User: The target is a DUF29 domain-containing protein from the Terrabacteria group.

Target sequence: MSQWKDLAMTSHYQTAIAIKNELASNHIESAQSGIEELIEALSRADKRALKSQITRLIMHIIKWKTQPEKRTPSWVYSIESARMEIQDLLADEPSLKSYLETLPDELFAKAKKLAEAEMNVKSDIANITEVELFEMEYKL

Starting minibinder sequence: SNEEKEKEVKKLAEKAIKKAKKIAKKKGIKNPVEIAILILEIFKNSGVEIIVSAKARQSLKKVAKETKKLLKEVKKQKDDKDN

Folding the sequences together gives this model.
């Protein structure tokens, strides 16, 4: 069990190869444990990627709203690329859609603290709506 | 060319699964463990190991889910196959 977790954390691909070798050796229960750990590791990586992009999106919207005189093409790129990555993740793994529904609320405080640290100012923004996150156009 | 590689990586799981099932049908292989081995072997030989991307992760996830599905059939087919 823990041997599978260690391998899956190191390399998803090598874990798949190890599963094949266990099946070829007729170690079916071990292979079943390995496949469960591999799927779990891949799912955690997907969730981590989604959380990272949502955090990045919130941070830049906070910066956009807090420092309108400092808006740059780099911030527009960050917002657009984060949205594109989120769309790609959801297209590849539709089950992430339900996970996404609570994620902005969960990550808002962390993203705000990170944005404030980067800006070196406090922001008075209390929340960000779904429209602001995914639909509003941010233009210079 | 990165975009072409990502499109091909996205399809690698589907190609491996489809090819494995085709071989199994031609050879009369019905044991789900043997089919899972075929999928993993074909996927191993596809070169995905050297491609690090979200699409490679998703392709591997599809292969892993199909393998899991096949392994769930093991007890159901064990007595029927009797090999």
């Amino acid at each position: 069990m823990s041997q599978w977790k260690d391998l899956a954390m190191t390399s998803h691909y090598q874990t798949a190869i190890a599963i094949k070798n266990e099946l070829a050796s007729n170690h079916i229960e071990s292979a079943q444990s390995g496949i469960e750990e591999l799927i779990e590791a891949l799912s955690r990586a997907d969730k981590r990627a989604l959380k990272s992009q949502i955090t990045r999106l919130i941070m830049h919207i906070i910066k956009w709203k807090t420092q309108p005189e400092k808006r740059t093409p780099s911030w527009v790129y960050s917002i657009e690329s984060a949205r594109m990555e989120i769309q790609d993740l959801l297209a590849d793994e539709p089950s992430l859609k339900s996970y996404l529904e609570t994620l902005p609320d969960e990550l808002f405080a962390k993203a705000k603290k990170l944005a404030e640290a980067e800006m070196n100012v406090k922001s008075d923004i209390a929340n960000i709506t779904e429209v602001e996150l995914f639909e509003m156009e941010y233009k210079l | 060319s990165n975009e072409e590689k990502e499109k091909e990586v996205k399809k690698l799981a589907e190609k491996a699964i489809k090819k494995a099932k085709k071989i199994a049908k031609k050879k009369g292989i019905k044991n789900p463990v043997e089919i899972a081995i075929l999928i993993l072997e074909i996927f191993k030989n596809s070169g995905v190991e050297i491609i690090v991307s979200a699409k490679a992760r998703q392709s591997l996830k599809k292969v892993a889910k199909e393998t899991k599905k096949l392994l769930k059939e093991v007890k159901k087919q064990k007595d029927d196959k009797d090999n």

Model: All structures and binding effects here are computed rather than measured, and they may be mistaken.

User: The first step edits the binder's third helix with Leu71Ile. What happens?

Model: The edit is predicted to be tolerated, with no real gain, so the starting design remains the reference. Like leucine, isoleucine rests against the target's Leu23, Ala31 and Gln32, though a backbone hydrogen bond to Gln32 disappears. Nearby, binder Lys68 loses its salt bridge to target Glu36, while binder Lys75 gains one to target Glu29. These changes may roughly cancel.

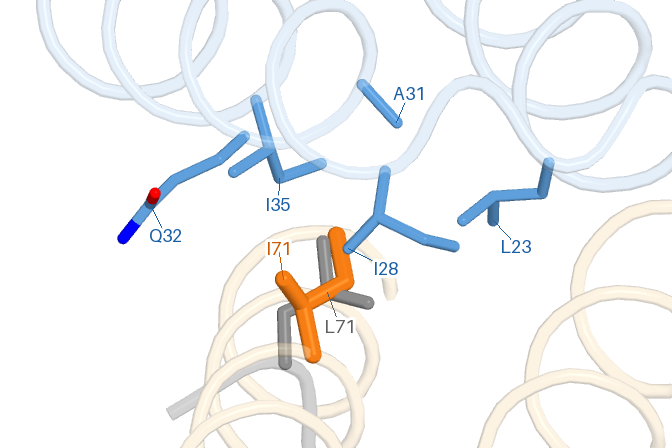
Leu71Ile near target Leu23, Ala31 and Gln32, with the old side chain gray, the new one orange and target residues blue. Throughout, dashed lines are the polar contacts of just the one model drawn; the description keeps to bonds found in a majority of the models.

User: What about Glu49Ala/Leu71Ile/Lys75Leu?

Model: The modelled interface is about as good as before, and the reference stands. In the binder's loop, Ala49 touches target Tyr13 as glutamate does. Ile71 also reaches target Ile35, and Leu75 meets target Ile28 and Gln32, where lysine has no steady contact. The added nonpolar contact may be offset by losing the same hydrogen bond and Lys68 salt bridge as before.

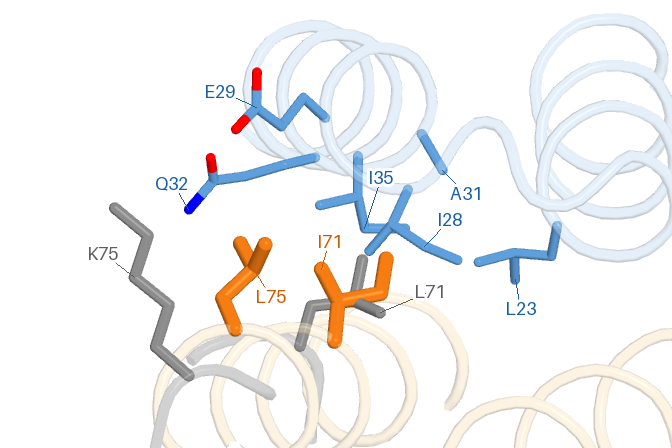
Leu71Ile and Lys75Leu beside target Leu23, Ile28, Gln32 and Ile35.

User: And Glu49Gly/Lys65Arg/Leu71Gln?

Model: The predicted effect is strongly negative, and the binder can no longer be placed reliably. Glycine may loosen the loop at target Tyr13, arginine alters the partner of target Glu93, and glutamine brings a polar group toward target Leu23 and Ala31. No single edit can be assigned the blame.

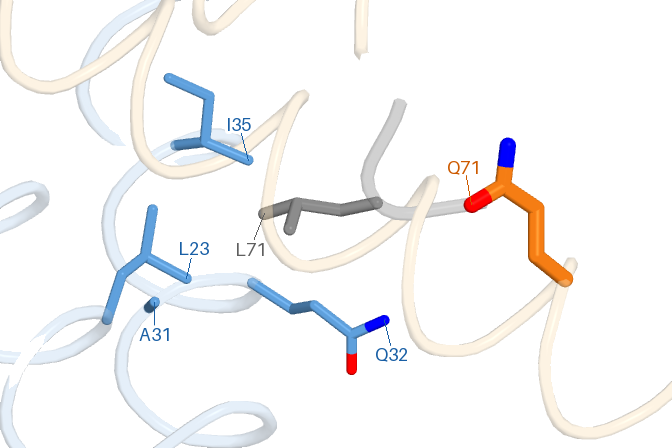
Leu71Gln, overlaid on the reference pose, near target Leu23, Ala31 and Gln32.

User: What does Ala64Arg do on its own?

Model: It is predicted to be severely damaging, leaving no dependable binding pose. In the reference, this third-helix alanine nestles against the target's Ile35, Leu38 and Ile39. A long, charged side chain probably cannot fit into such a close hydrophobic contact.

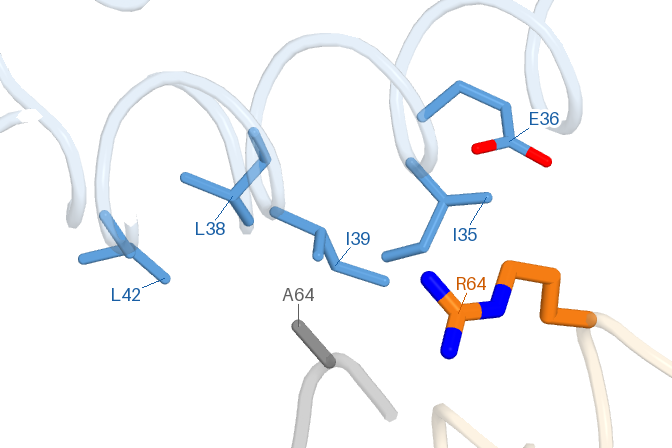
Ala64Arg, overlaid on the reference pose, among target Ile35, Leu38 and Ile39.

User: How does Ala36Glu/Gln58Glu/Lys65Arg fare?

Model: The modelled interface deteriorates sharply, and the pose becomes uncertain. In the reference, binder Ala36 only grazes target Leu23, while binder Gln58 hydrogen-bonds to target Asp46 and lies against Asp92. Glutamates would put charge beside a hydrophobic residue at one site and between acids at the other. Either could hurt, and their effects are not separated from Lys65Arg.

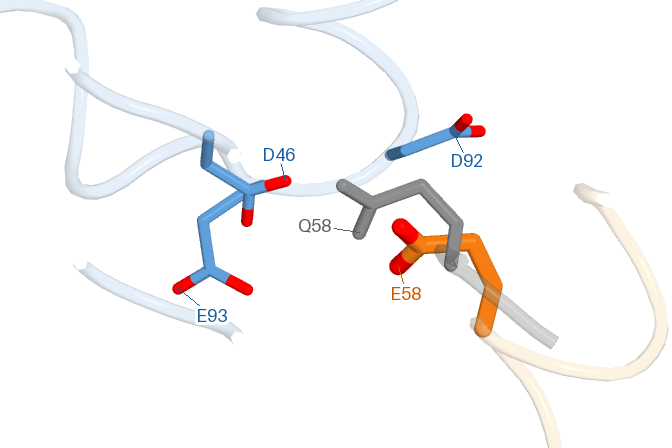
Gln58Glu near target Asp46, Asp92 and Glu93.

User: What comes of Lys61Glu?

Model: The predicted effect is heavily negative, with no trustworthy placement of the binder. The original lysine, in the third helix, lies along target Leu42 and forms salt bridges with target Asp46 and Glu93. Reversing its charge likely turns that attraction into repulsion.

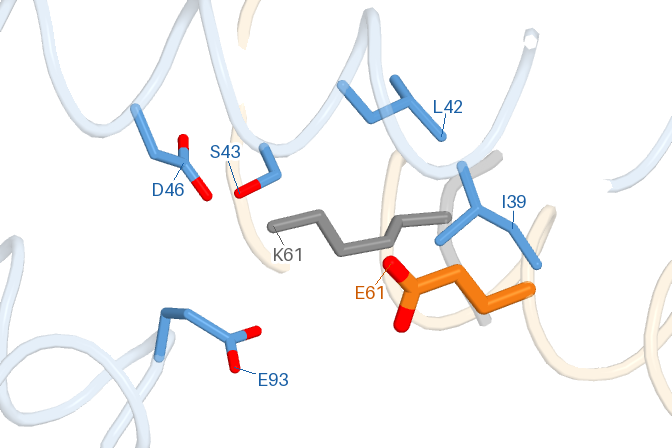
Lys61Glu beside target Leu42, Asp46 and Glu93.

User: In the binder's second helix, what about Val33Met?

Model: This is predicted to be very damaging, and no clear pose emerges. Valine sits against the target's Leu23 and Ile28. Methionine is hydrophobic too, so the difficulty may be its greater length in a confined space.

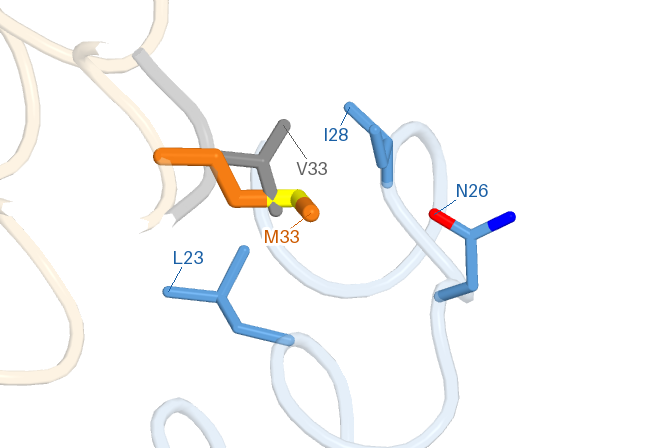
Val33Met near target Leu23, Asn26 and Ile28.

User: And Ile37Gly, one turn along?

Model: The modelled interface deteriorates, less drastically, although the pose is again unreliable. Isoleucine leans on target Leu23. Glycine removes that side chain and favors helices poorly, and either could explain the decline.

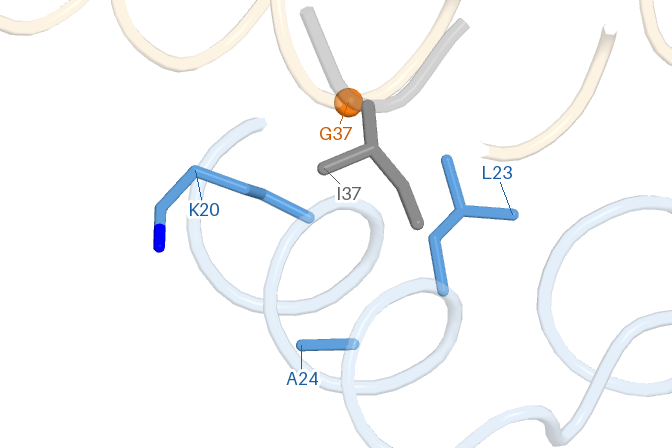
Ile37Gly near target Lys20, Leu23 and Ala24.

User: What happens with Lys44Phe?

Model: It is predicted to be tolerated, without displacing the reference. This second-helix lysine touches target Ile17 and makes a backbone hydrogen bond to Tyr13, but sits near the like charge of target Lys20. Phenylalanine removes that charge and contacts Tyr13, Ala16 and Ile17, perhaps just compensating for the hydrogen bond it loses.

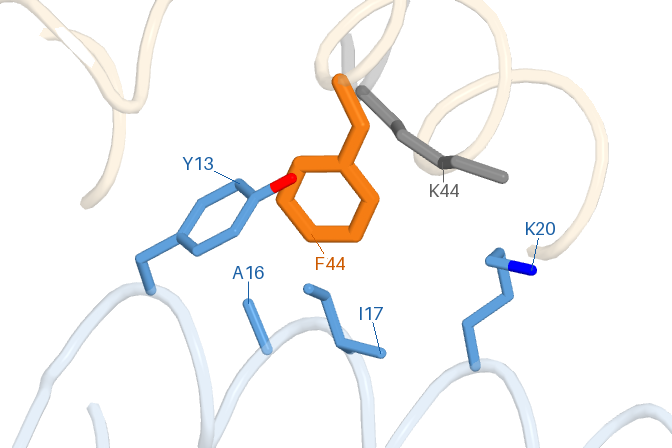
Lys44Phe beside target Tyr13, Ala16, Ile17 and Lys20.

User: How about Leu40Ala/Lys44Arg/Lys55Arg?

Model: Together they are predicted to be highly damaging, and the binder has no settled position. Alanine shortens the side chain resting on target Lys20, Arg44 keeps a positive charge near that lysine, and Arg55 reshapes the partner of target Asp92. Lost packing is a plausible cause, but the edits are not tested separately.

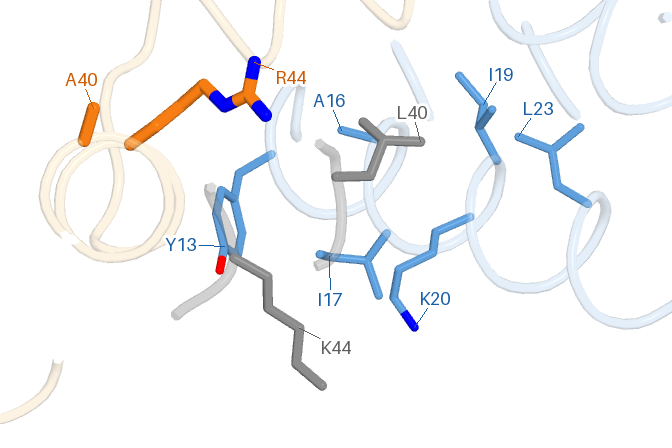
Lys44Arg and Leu40Ala, overlaid on the reference pose, near target Tyr13, Ile17 and Lys20.

User: What is the result of Glu41Asp/Glu49Ala/Ile50Gln?

Model: The modelled interface improves greatly, and this design becomes the reference. Asp41, in the second helix, keeps the salt bridge with target Lys20. In the loop, Ala49 still touches target Tyr13, and position 50 has no steady target contact before or after. Binder Ile37 now reaches target Ala24, and binder Lys44 settles against Tyr13. These small shifts do not explain so large a gain, and no one edit can take the credit.

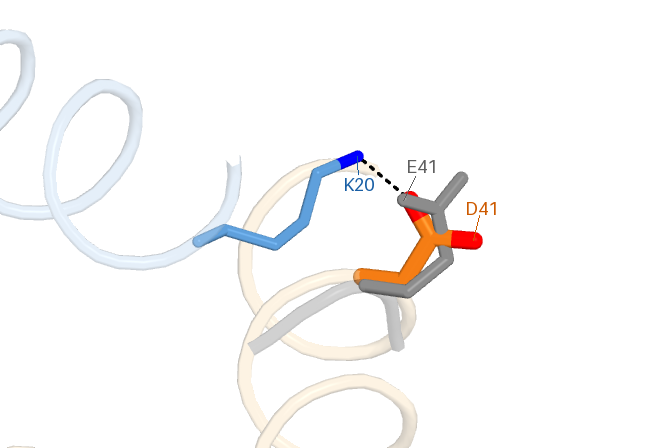
Glu41Asp beside target Lys20.

User: On that reference, what does Ala64Gly do?

Model: Its predicted effect is strongly negative. Alanine's snug contact with target Ile35, Leu38 and Ile39 dwindles to a faint brush with the two isoleucines, and glycine may also destabilize the helix. Taken with the arginine result, this suggests a site that needs a small side chain to fill it.

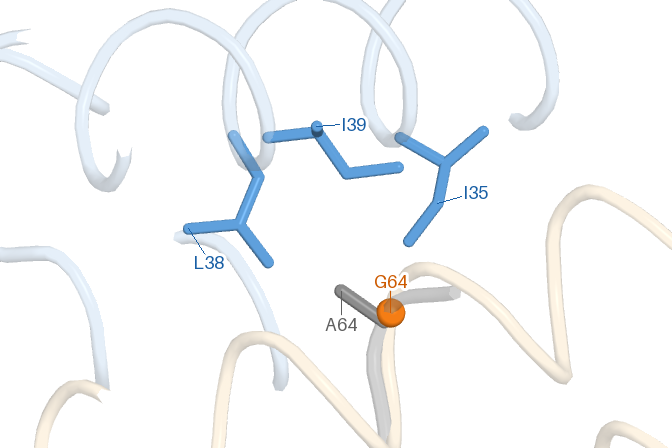
Ala64Gly among target Ile35, Leu38 and Ile39.

User: And Lys44Leu?

Model: The edit is predicted to be advantageous, and it is carried into a new reference. Leucine trades lysine's contact and backbone hydrogen bond with target Tyr13 for packing against Ala16 and Ile17, though binder Ala64 slips away from target Leu38. Removing the charge near target Lys20 may help, but phenylalanine does that too without a gain. Leucine's shape may fit better, although the two are compared with different references.

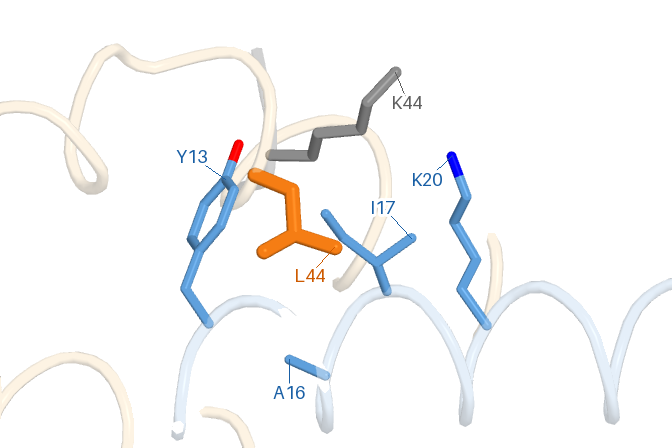
Lys44Leu beside target Tyr13, Ala16, Ile17 and Lys20.

User: What about Val33Ser/Leu60Met/Thr67Val?

Model: The predicted effect is neutral, so the reference is unchanged. Ser33 keeps only a light touch on target Leu23 and Ile28. In the third helix, Met60 retains leucine's contacts with target His12, Leu38 and Leu42 and adds Ala16, while Val67 meets target Ile35 as threonine does. A gain at one site could be masking a loss at another.

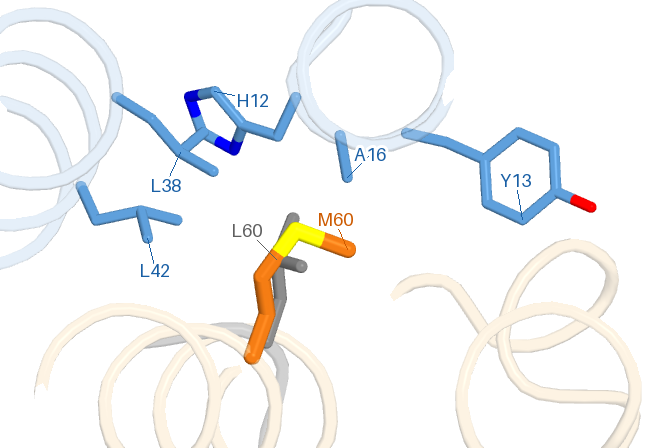
Leu60Met near target His12, Ala16, Leu38 and Leu42.

User: How does Arg57Tyr turn out?

Model: The modelled interface deteriorates badly, and the binder's placement is in doubt. This third-helix arginine stretches across target Leu42 and Ala45 and pairs with Asp46. Tyrosine cannot form that salt bridge, and its rigid ring may fit the space poorly.

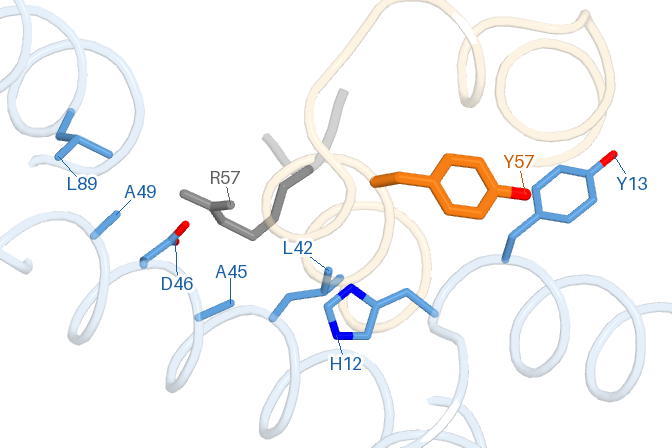
Arg57Tyr, overlaid on the reference pose, near target Leu42, Ala45 and Asp46.

User: And Leu44Ala/Arg57Lys/Lys65Arg?

Model: The combination is predicted to be damaging. Ala44 regains the contact and backbone hydrogen bond with target Tyr13 but gives up Ala16 and Ile17. Lys57 touches target His12 and Leu42, yet loses Ala45 and the salt bridge to Asp46 despite its positive charge. Arg65 preserves the bridge to target Glu93, so the first two edits are likelier causes, though neither is isolated.

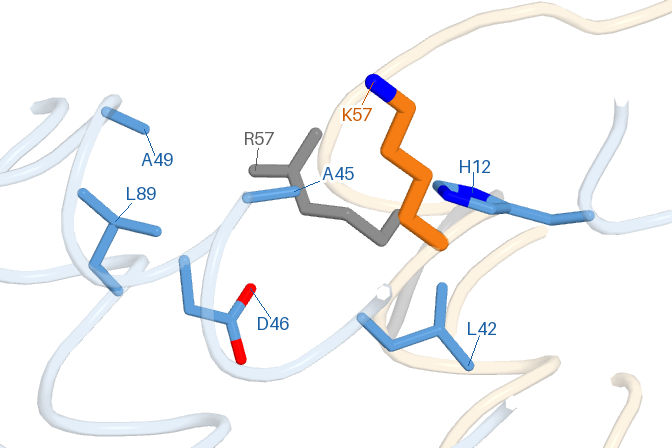
Arg57Lys near target His12, Leu42, Ala45 and Asp46.

User: What does Thr67Val do alone?

Model: It is predicted to be tolerated, with no clear benefit, and is not carried forward. The two similarly shaped side chains both touch target Ile35, so threonine's hydroxyl appears to matter little.

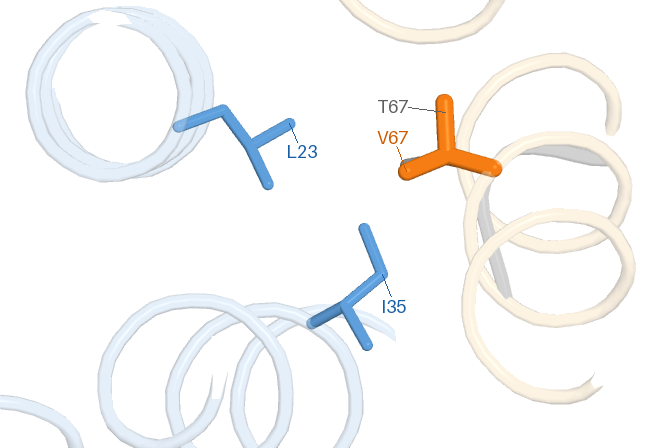
Thr67Val near target Leu23 and Ile35.

User: Which design is best overall?

Model: It is the one carrying Glu41Asp/Lys44Leu/Glu49Ala/Ile50Gln. Its predicted interface is confident and far better than that of the starting design.

Final sequence: SNEEKEKEVKKLAEKAIKKAKKIAKKKGIKNPVEIAILILDIFLNSGVAQIVSAKARQSLKKVAKETKKLLKEVKKQKDDKDN

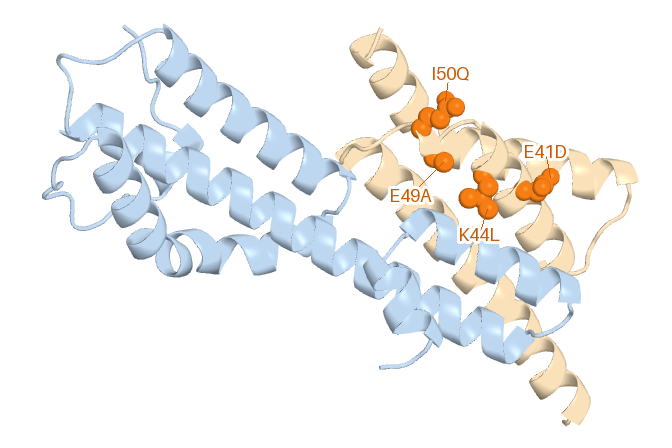
The whole final complex, with the target pale blue, the binder pale orange and side chains that differ from the start as orange spheres.

User: What does this target want from a binder?

Model: The predictions favor closely fitted nonpolar side chains along the target's helices. Binder position 64 wants alanine against target Ile35 and Ile39, since both arginine and glycine fare much worse. Binder Val33, Ile37 and Leu71 surround target Leu23, and leucine is the favored choice tried at position 44, against target Ala16 and Ile17. Binder Leu40 and Leu60 add packing, though neither is edited alone.

They also favor complementary charges. Binder Arg57 and Lys61 pair with target Asp46, Lys61 and Lys65 with Glu93, Lys55 with Asp88 and Asp92, and Lys68 with Glu36. Single edits support Arg57 and Lys61 most directly. Binder Asp41 supplies an acid for target Lys20.

There is some latitude, with valine accepted at binder position 67 and isoleucine at 71. The changes the predictions disfavor are an acid at 61, tyrosine at 57, long side chains at 33 or 64, and glycine at the helical contacts 37 and 64.